Sequence variants of a minibinder against archaeal ADP-ribose pyrophosphatase

The target was an archaeal ADP-ribose pyrophosphatase, with this sequence: MEEKSREHVGAYTCVFNSDFSEMLLLWRKKEERDGKVIKGWGNVGGSVEPGETALEACAREAREEIGIDFDPKKLIHIGSKTSPETSLRKWSIYFYAVSMDESSEIKLNDESRGYGWFDRKELPNETLDSKEDILGWWALAEKAFKNGQIHI

The starting minibinder had this sequence: SLPEERRRAFIPFAKKLAALMRRLSENGAPAAEIHEKITAFLEEEKGAGNAFFSESILRSLRRSSASSAEPAFDIIRAAAKKVGRKYGVKLN

Folding the sequences together gives this model.
Amino acid sequence: MEEKSREHVGAYTCVFNSDFSEMLLLWRKKEERDGKVIKGWGNVGGSVEPGETALEACAREAREEIGIDFDPKKLIHIGSKTSPETSLRKWSIYFYAVSMDESSEIKLNDESRGYGWFDRKELPNETLDSKEDILGWWALAEKAFKNGQIHI
Amino acid sequence: SLPEERRRAFIPFAKKLAALMRRLSENGAPAAEIHEKITAFLEEEKGAGNAFFSESILRSLRRSSASSAEPAFDIIRAAAKKVGRKYGVKLN
């Protein structure tokens, strides 16, 4: 089978406060072309553009979506998901983690209608990803931090 | 107080909160007013001994920002559902 559709690649960053007790989530609400409304709490991130890496996309999306210029060396890859082999549409999603000073100003762009800092025991109701996935990424980020992989 | 007494006190608290949220929604209140009014309600209830929401939830609400009603309401609904499960009370 030689016919290939373009692979859709996403890159997201789990943004934590300095002690990893809280995660930053953005409230997204977007009407898609088919009239479907996508809404809920999600991580900073989006599509990887042609010619950029997933890491570069994470840094760019943070600048665009929350006005924060993360040092790319501080963004640690914590996991990825890919489309099943049987999927007609190929996609990959990459997840990174970083900590930031929670006193830093968050400046949202038009893609988000709010943000919040959430304790893992008090996650909001309508999350774009399952709460199981969110908590799994949290655990991976904490492990990377304890192993010295995430630095100031 | 006794756990059953707390459960019985939670129901009127949840009804007052739901009524406040409904009124704000029906009146088309801007997001800043919604956040302010719900925060003030929760703080007043806490001062009256009705501290049903954890300090983590109150901190999240104080540390959030919204340009629309939905994110503020979603935080509150999640918190209310969690407390409802704790006391065996289902909330809509």

All structures and binding outcomes here were computed, and none was backed by experiment.

The first variant carried Ser60Thr in helix 3 of the binder, where the serine had hydrogen-bonded to the backbone of the target's Trp117. This variant was predicted to gain affinity over the starting design. The threonine gave up that hydrogen bond and rested against the target's Phe118, suggesting that its extra methyl group found useful nonpolar contact. Ser60Thr was carried forward into the working design, the best sequence so far and the base for further mutations.

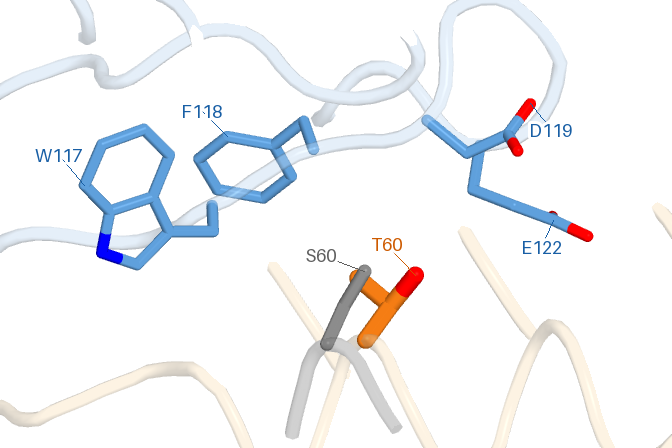
Ser60Thr, with the old side chain in gray, the new one in orange and the target's Trp117, Phe118, Asp119 and Glu122 in blue. These views use one predicted model apiece and draw its polar contacts as dashes; the text follows the consensus of the predictions, so the two can differ.

The next variant combined Arg63Leu in helix 3 with Glu70His and Arg77Lys in helix 4. Arg63 had formed salt bridges with the target's Glu22 and Glu102 and met Trp117 through both packing and a backbone hydrogen bond. Glu70 had lain against the target's Trp27 and paired with Lys39, while Arg77 had no steady partner. The short version for this trio: much worse predicted binding. No reliable bound arrangement emerged, and the variant was set aside. Losing the charge pairs was a plausible cause, though no single mutation could be blamed.

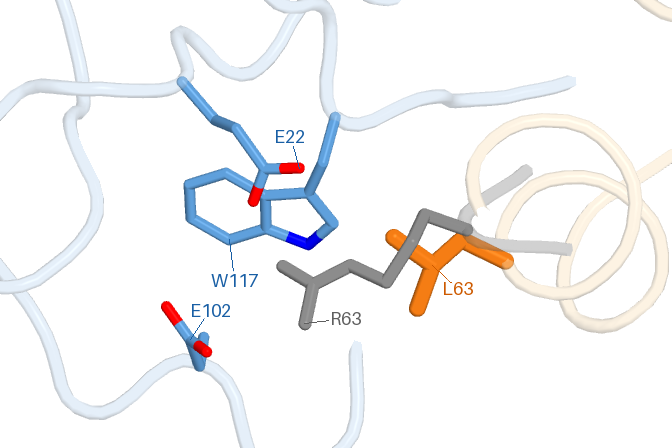
Arg63Leu, laid onto the earlier design's pose, with the target's Glu22, Glu102 and Trp117.

Pro71Trp, Asp74Tyr and Ala78Ser changed one face of helix 4 together. Pro71 had nestled against the target's Trp27 and Trp41, and Ala78 against its Pro124 and Asn125. Asp74 had touched the target's Trp27, Asn125 and Glu126, hydrogen-bonding to the backbone of the last two and to Trp41. Against the working design, this variant was predicted to be far weaker. It could not be placed on the target with confidence and was dropped. Two large aromatic rings may have overcrowded a closely fitted surface.

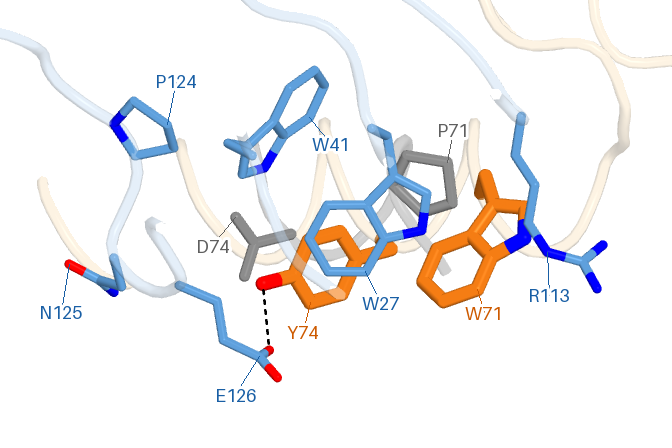
Asp74Tyr and Pro71Trp among the target's Trp27, Trp41, Asn125 and Glu126.

Pro71Arg, on its own, replaced the proline lying against the target's Trp27 and Trp41. The variant was predicted to lose much of its affinity. Again there was no dependable model of the complex, and this time one mutation was enough. The two tryptophans probably suited a compact, nonpolar ring better than a long, charged side chain, and proline may also have helped shape the start of helix 4. Pro71 stayed.

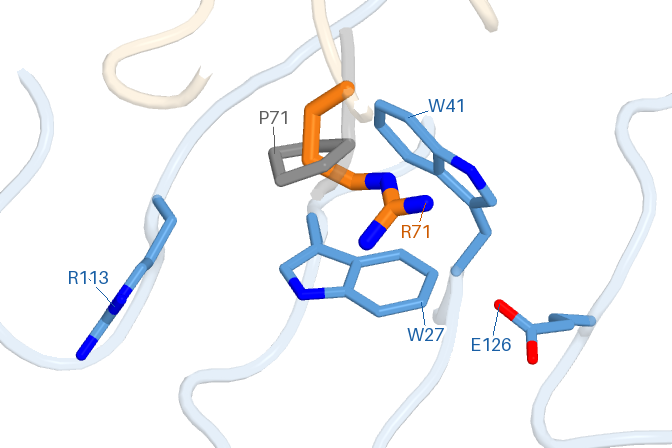
Pro71Arg with the target's Trp27, Trp41, Arg113 and Glu126.

Arg77Ala shortened a helix 4 side chain that had made no consistent contact with the target. In short, the prediction was for no real change in binding. Alanine found no partner either, which suggested that neither length nor positive charge was needed here. The working design retained Arg77.

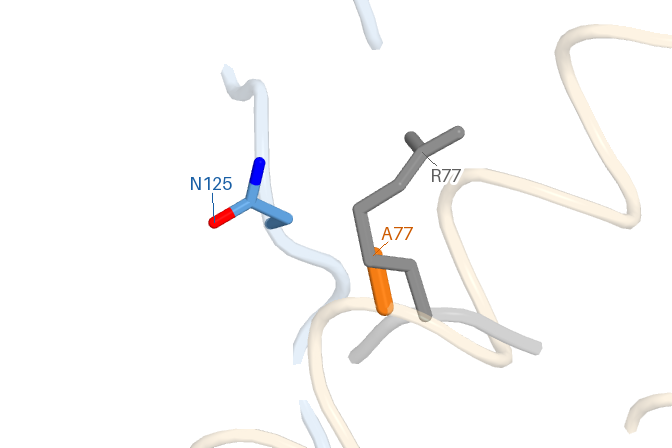
Arg77Ala near the target's Asn125.

Glu70Arg reversed the charge of the helix 4 residue that had leaned on the target's Trp27 and formed a salt bridge with Lys39. Compared with the working design, its modelled binding was weaker. Arginine kept the Trp27 contact and paired with the target's Glu126 instead. Elsewhere, the binder's Ser56 and Thr60 gained contacts, while its Lys81 lost a hydrogen bond to the target's Asn125. The new charge pair was apparently an incomplete substitute for the old one, and Glu70 was kept.

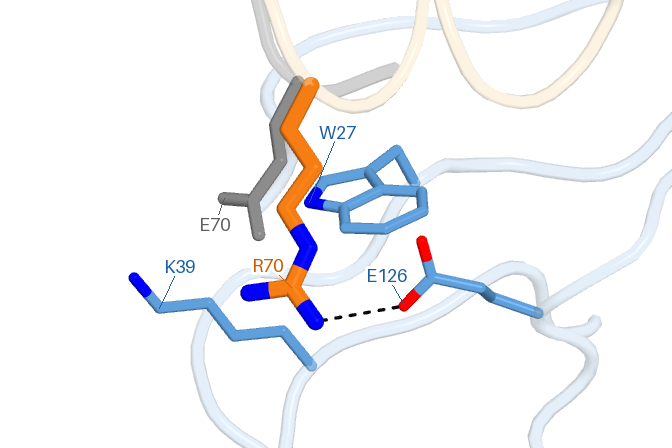
Glu70Arg with the target's Trp27, Lys39 and Glu126.

Asp74Val put a branched, nonpolar residue in helix 4 where aspartate had hydrogen-bonded to the target's Trp41 and to the backbone of Asn125 and Glu126. This variant was expected to lose a great deal of affinity. Valine touched only the target's Trp27, and the binder's Ala78 and Lys81 lost their hold on the target loop around Asn125. The carboxylate's ability to accept hydrogen bonds seemed to outweigh any repulsion from nearby Glu126. The mutation was not adopted.

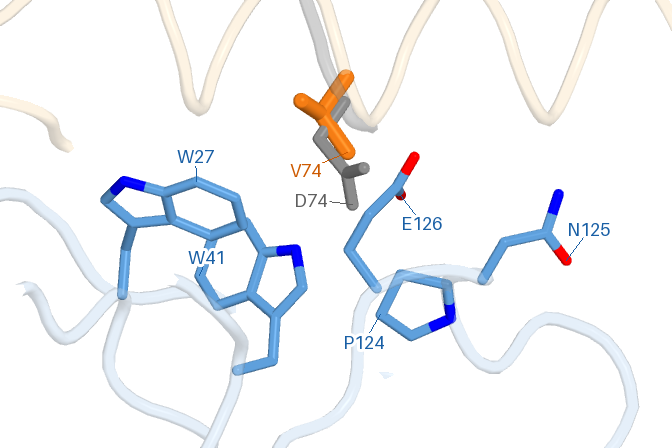
Asp74Val with the target's Trp27, Trp41, Pro124, Asn125 and Glu126.

Another variant joined Ala66Arg, in the loop between helices 3 and 4, with Glu70Ile and Ala78Ser. Ala66 had only grazed the target's Arg113 and Gly114, Glu70 had engaged its Trp27 and Lys39, and Ala78 had sat against its Pro124 and Asn125. The short version: binding was computed to be far worse. Arg66 had no stable partner, Ile70 kept only Trp27, and Ser78 touched Pro124 and hydrogen-bonded to the Asn125 backbone. The binder's Ser67 also lost its hydrogen bonds to the target's Arg113. That loss and the missing salt bridge may both have mattered, despite added contacts along helix 3. None of these mutations was kept.

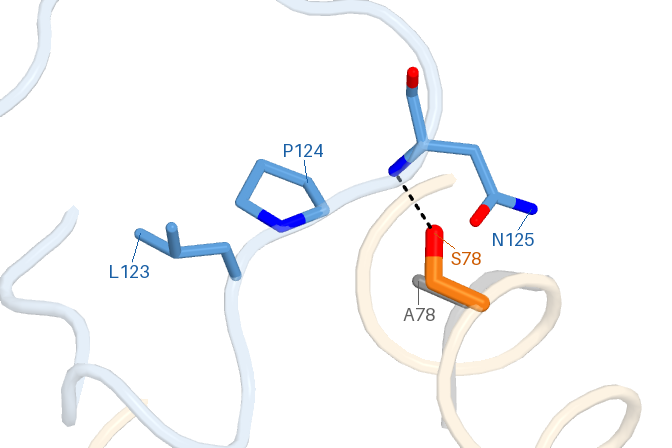
Ala78Ser beside the target's Leu123, Pro124 and Asn125.

Ala66Tyr placed a large ring in the binder's loop, where alanine had brushed the target's Arg113 and Gly114. Set against the working design, it was predicted to be about equivalent. Tyrosine also reached the target's Trp41 and Tyr115, but all its contacts remained glancing, and hydrogen bonds elsewhere were both gained and lost. There appeared to be room for the ring but no snug pocket to reward it. Ala66 remained.

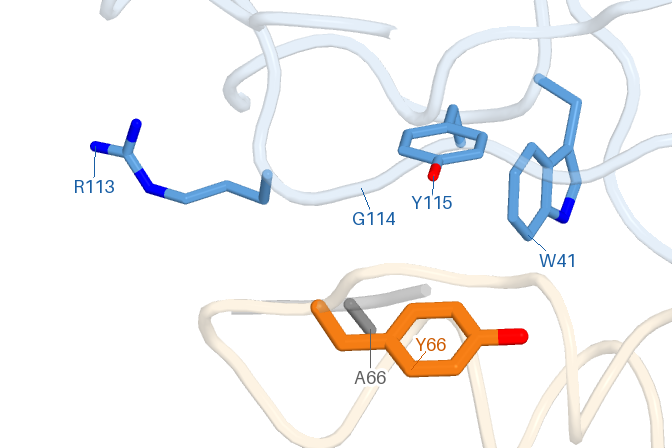
Ala66Tyr with the target's Trp41, Arg113, Gly114 and Tyr115.

Ile57Leu in helix 3 came together with Ala66Glu and Ala78Ser. Ile57 had pressed against the target's Glu122, Ala66 had skimmed its Arg113 and Gly114, and Ala78 had met its Pro124 and Asn125. The variant was predicted to lose affinity sharply and was discarded. With no trustworthy bound structure, contacts could not explain the result. Ala78Ser had now appeared in three poorly ranked combinations, which made it suspect, but it was never tested alone.

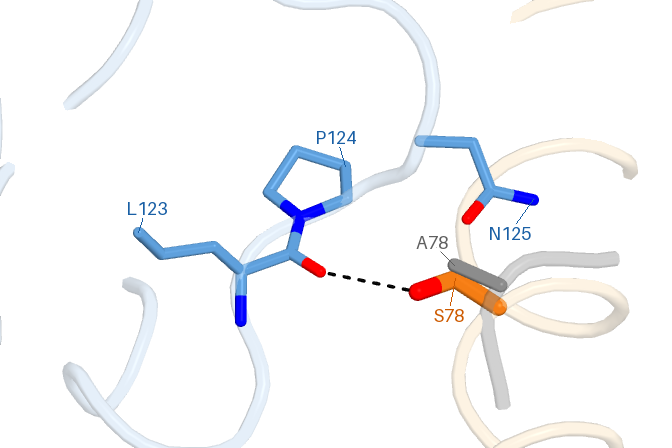
Ala78Ser in this combination, with the target's Leu123, Pro124 and Asn125.

Arg77His returned to the helix 4 arginine that lacked a steady partner on the target. In brief, predicted binding was about the same. Histidine made no lasting contact, although the binder's Thr60 picked up a hydrogen bond to the backbone of the target's Trp117. Together with the alanine result, this suggested that position 77 contributed little to the interface. The working design was unchanged.

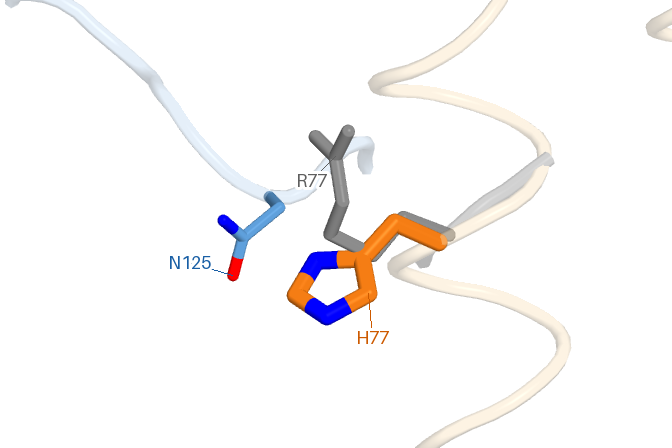
Arg77His near the target's Asn125.

Pro71Val, Asp74Arg and Ile75Thr altered three helix 4 residues that all met the target's Trp41. Pro71 had also touched the target's Trp27, Asp74 had bonded to its Asn125 and Glu126 backbone, and Ile75 had lain against its Phe118. Relative to the working design, predicted binding was far weaker. The binder found no convincing position on the target, and the variant was rejected. Arginine could not accept hydrogen bonds as aspartate had, though losing the proline or making position 75 more polar could also have contributed.

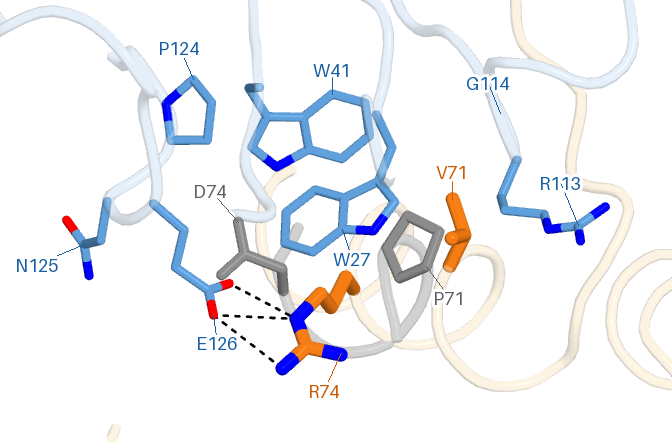
Asp74Arg and Pro71Val among the target's Trp27, Trp41, Arg113, Asn125 and Glu126.

Glu70Leu removed the charge from the helix 4 residue that had contacted the target's Trp27 and Lys39. The variant was predicted to suffer a large loss of affinity. Leucine still lay against Trp27 but formed no salt bridge, and new contacts from the binder's Ser56 and Thr60 did not compensate. Packing alone seemed insufficient here: glutamate paired with Lys39 fared best, arginine with a different charge partner fared worse, and leucine with none fared worse still. Glu70 was retained.

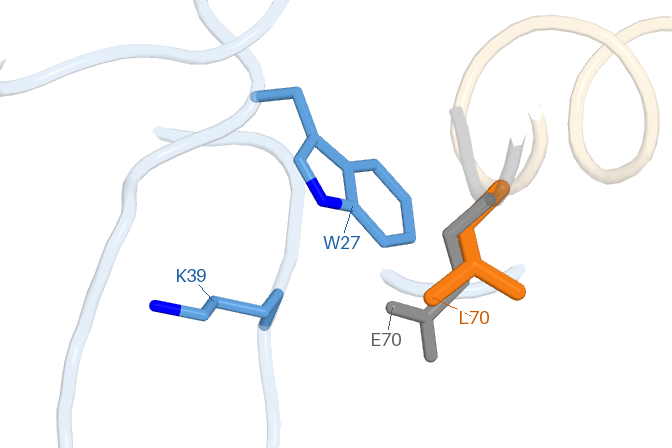
Glu70Leu with the target's Trp27 and Lys39.

The next variant combined Thr60Ser and Arg63Lys in helix 3 with Lys81Arg in helix 4. Thr60 had touched the target's Phe118, Arg63 had engaged its Glu22, Glu102 and Trp117, and Lys81 had hydrogen-bonded to its Asn125. The short version for these three: likely better binding, as predicted from a complex in which the binder had shifted. Ser60 and Lys63 now lay against the target's Tyr115, Lys63 also paired with its Glu105 and bonded to its Ile106 backbone, and Arg81 rested on its Glu122. The binder's Ser65 switched its backbone hydrogen bond from the target's Tyr115 to Arg113, and the binder's Arg59 lost a salt bridge to the target's Glu22. These conservative swaps may have allowed a better overall fit, but none could be credited individually. All three entered the working design, returning position 60 to serine.

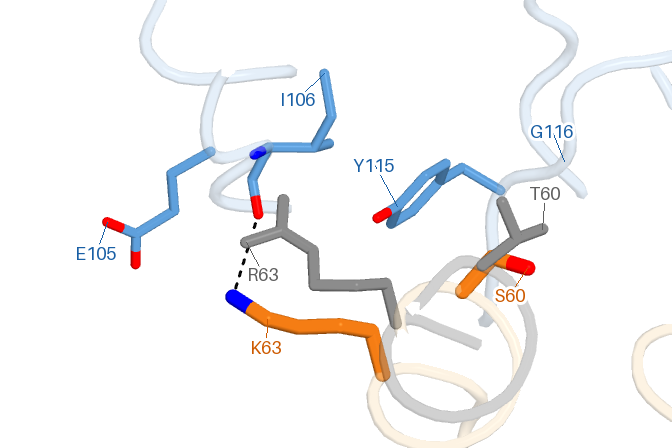
Arg63Lys and Thr60Ser, with the earlier binder laid onto the variant's pose beside the target's Glu105, Ile106, Tyr115 and Gly116.

Arg59Leu changed a helix 3 residue that by now only skirted the target's Glu102, Ser103 and Tyr115. Versus the working design, it was predicted to bind more weakly. Leucine retained just a faint contact with Tyr115. The arginine may have offered longer-range attraction to this acidic part of the target even without a salt bridge, though such light contacts left the cause uncertain. Arg59 stayed.

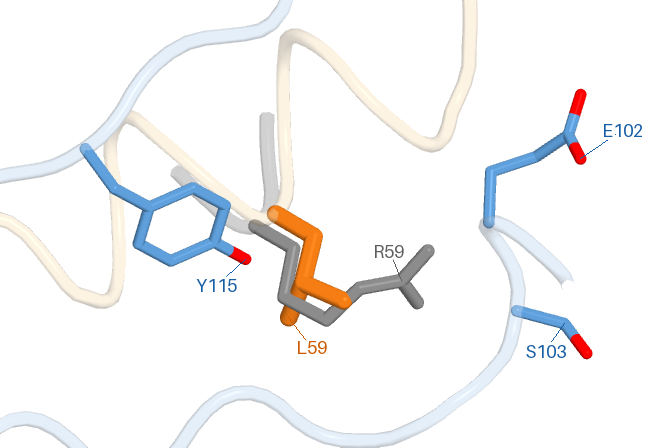
Arg59Leu with the target's Glu102, Ser103 and Tyr115.

Phe52Ile exchanged an aromatic ring for a smaller, branched side chain at a helix 3 position with no regular target contact. This variant was predicted to gain a great deal of affinity. Isoleucine made no steady contact either, but the binder's Lys63 left the target's Glu105 and Tyr115 to form salt bridges with Glu22 and Glu102 and lie against Trp117. The binder's Ser60 also came away from Tyr115. The effect was presumably indirect, perhaps a change in the binder's own packing that altered how helix 3 sat on the target. Phe52Ile was carried forward.

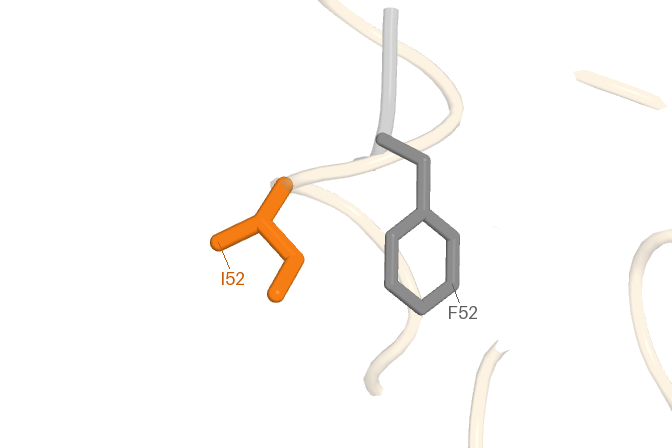
Phe52Ile, with the earlier binder laid onto the variant's pose and no target residue close enough to be drawn.

Asp74Glu lengthened by one methylene the acidic helix 4 residue that, in the current arrangement, touched and hydrogen-bonded to the target's Trp41. Put briefly, no change in binding was expected from the modelled complex. Glutamate preserved both interactions and added packing and a backbone hydrogen bond with the target's Asn125, without a clear benefit. Alongside the earlier valine result, this suggested that the carboxylate mattered more than its exact reach. The working design kept Asp74.

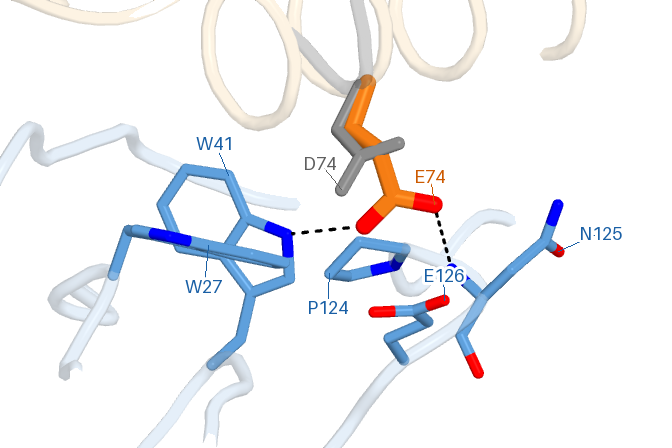
Asp74Glu with the target's Trp27, Trp41, Pro124, Asn125 and Glu126.

The best design overall differed from the start by Phe52Ile, Arg63Lys and Lys81Arg. It was predicted to bind far better than the starting design, with a confidently modelled interface, and had this sequence: SLPEERRRAFIPFAKKLAALMRRLSENGAPAAEIHEKITAFLEEEKGAGNAIFSESILRSLRKSSASSAEPAFDIIRAAARKVGRKYGVKLN

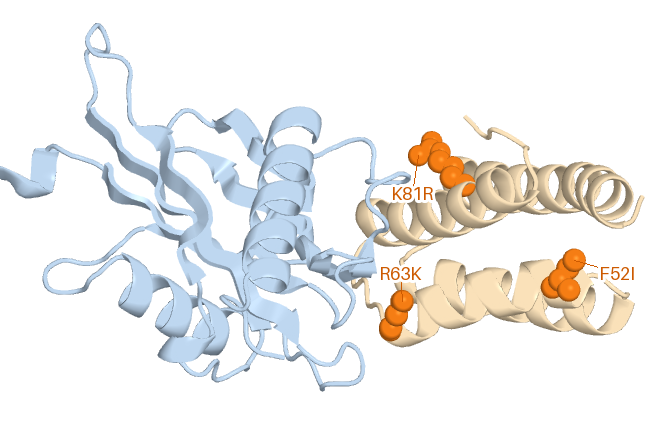
The whole final complex, with the target in pale blue, the binder in pale orange and the side chains that differ from the start as orange spheres.

Taken together, the predictions favored a binder whose helix 4 fitted closely against the target's Trp27 and Trp41. That meant glutamate at position 70 to pair with the target's Lys39, a compact proline at 71, and a carboxylate at 74, from aspartate or glutamate, to hydrogen-bond to Trp41. Nonpolar Ile75 and small Ala78 completed that face, although neither was varied alone. Farther along, the binder's Arg81, Lys82 and Arg85 met an acidic area that included the target's Glu22, Asp119 and Glu122. In the binder's loop, Ser65 and Ser67 made backbone hydrogen bonds to the target strand at Tyr115 and Arg113.

In helix 3, the predictions favored positive residues at 59 and 63, the latter reaching the target's Glu22 and Glu102, and isoleucine over phenylalanine at 52, away from direct contact. Position 60 held serine or threonine in well-ranked designs, while 66 and 77 tolerated the single mutations tried without benefit. The predictions argued against removing or reversing the charge at 70, putting a long, charged residue at 71, and trading the polar groups at 59 or 74 for nonpolar ones.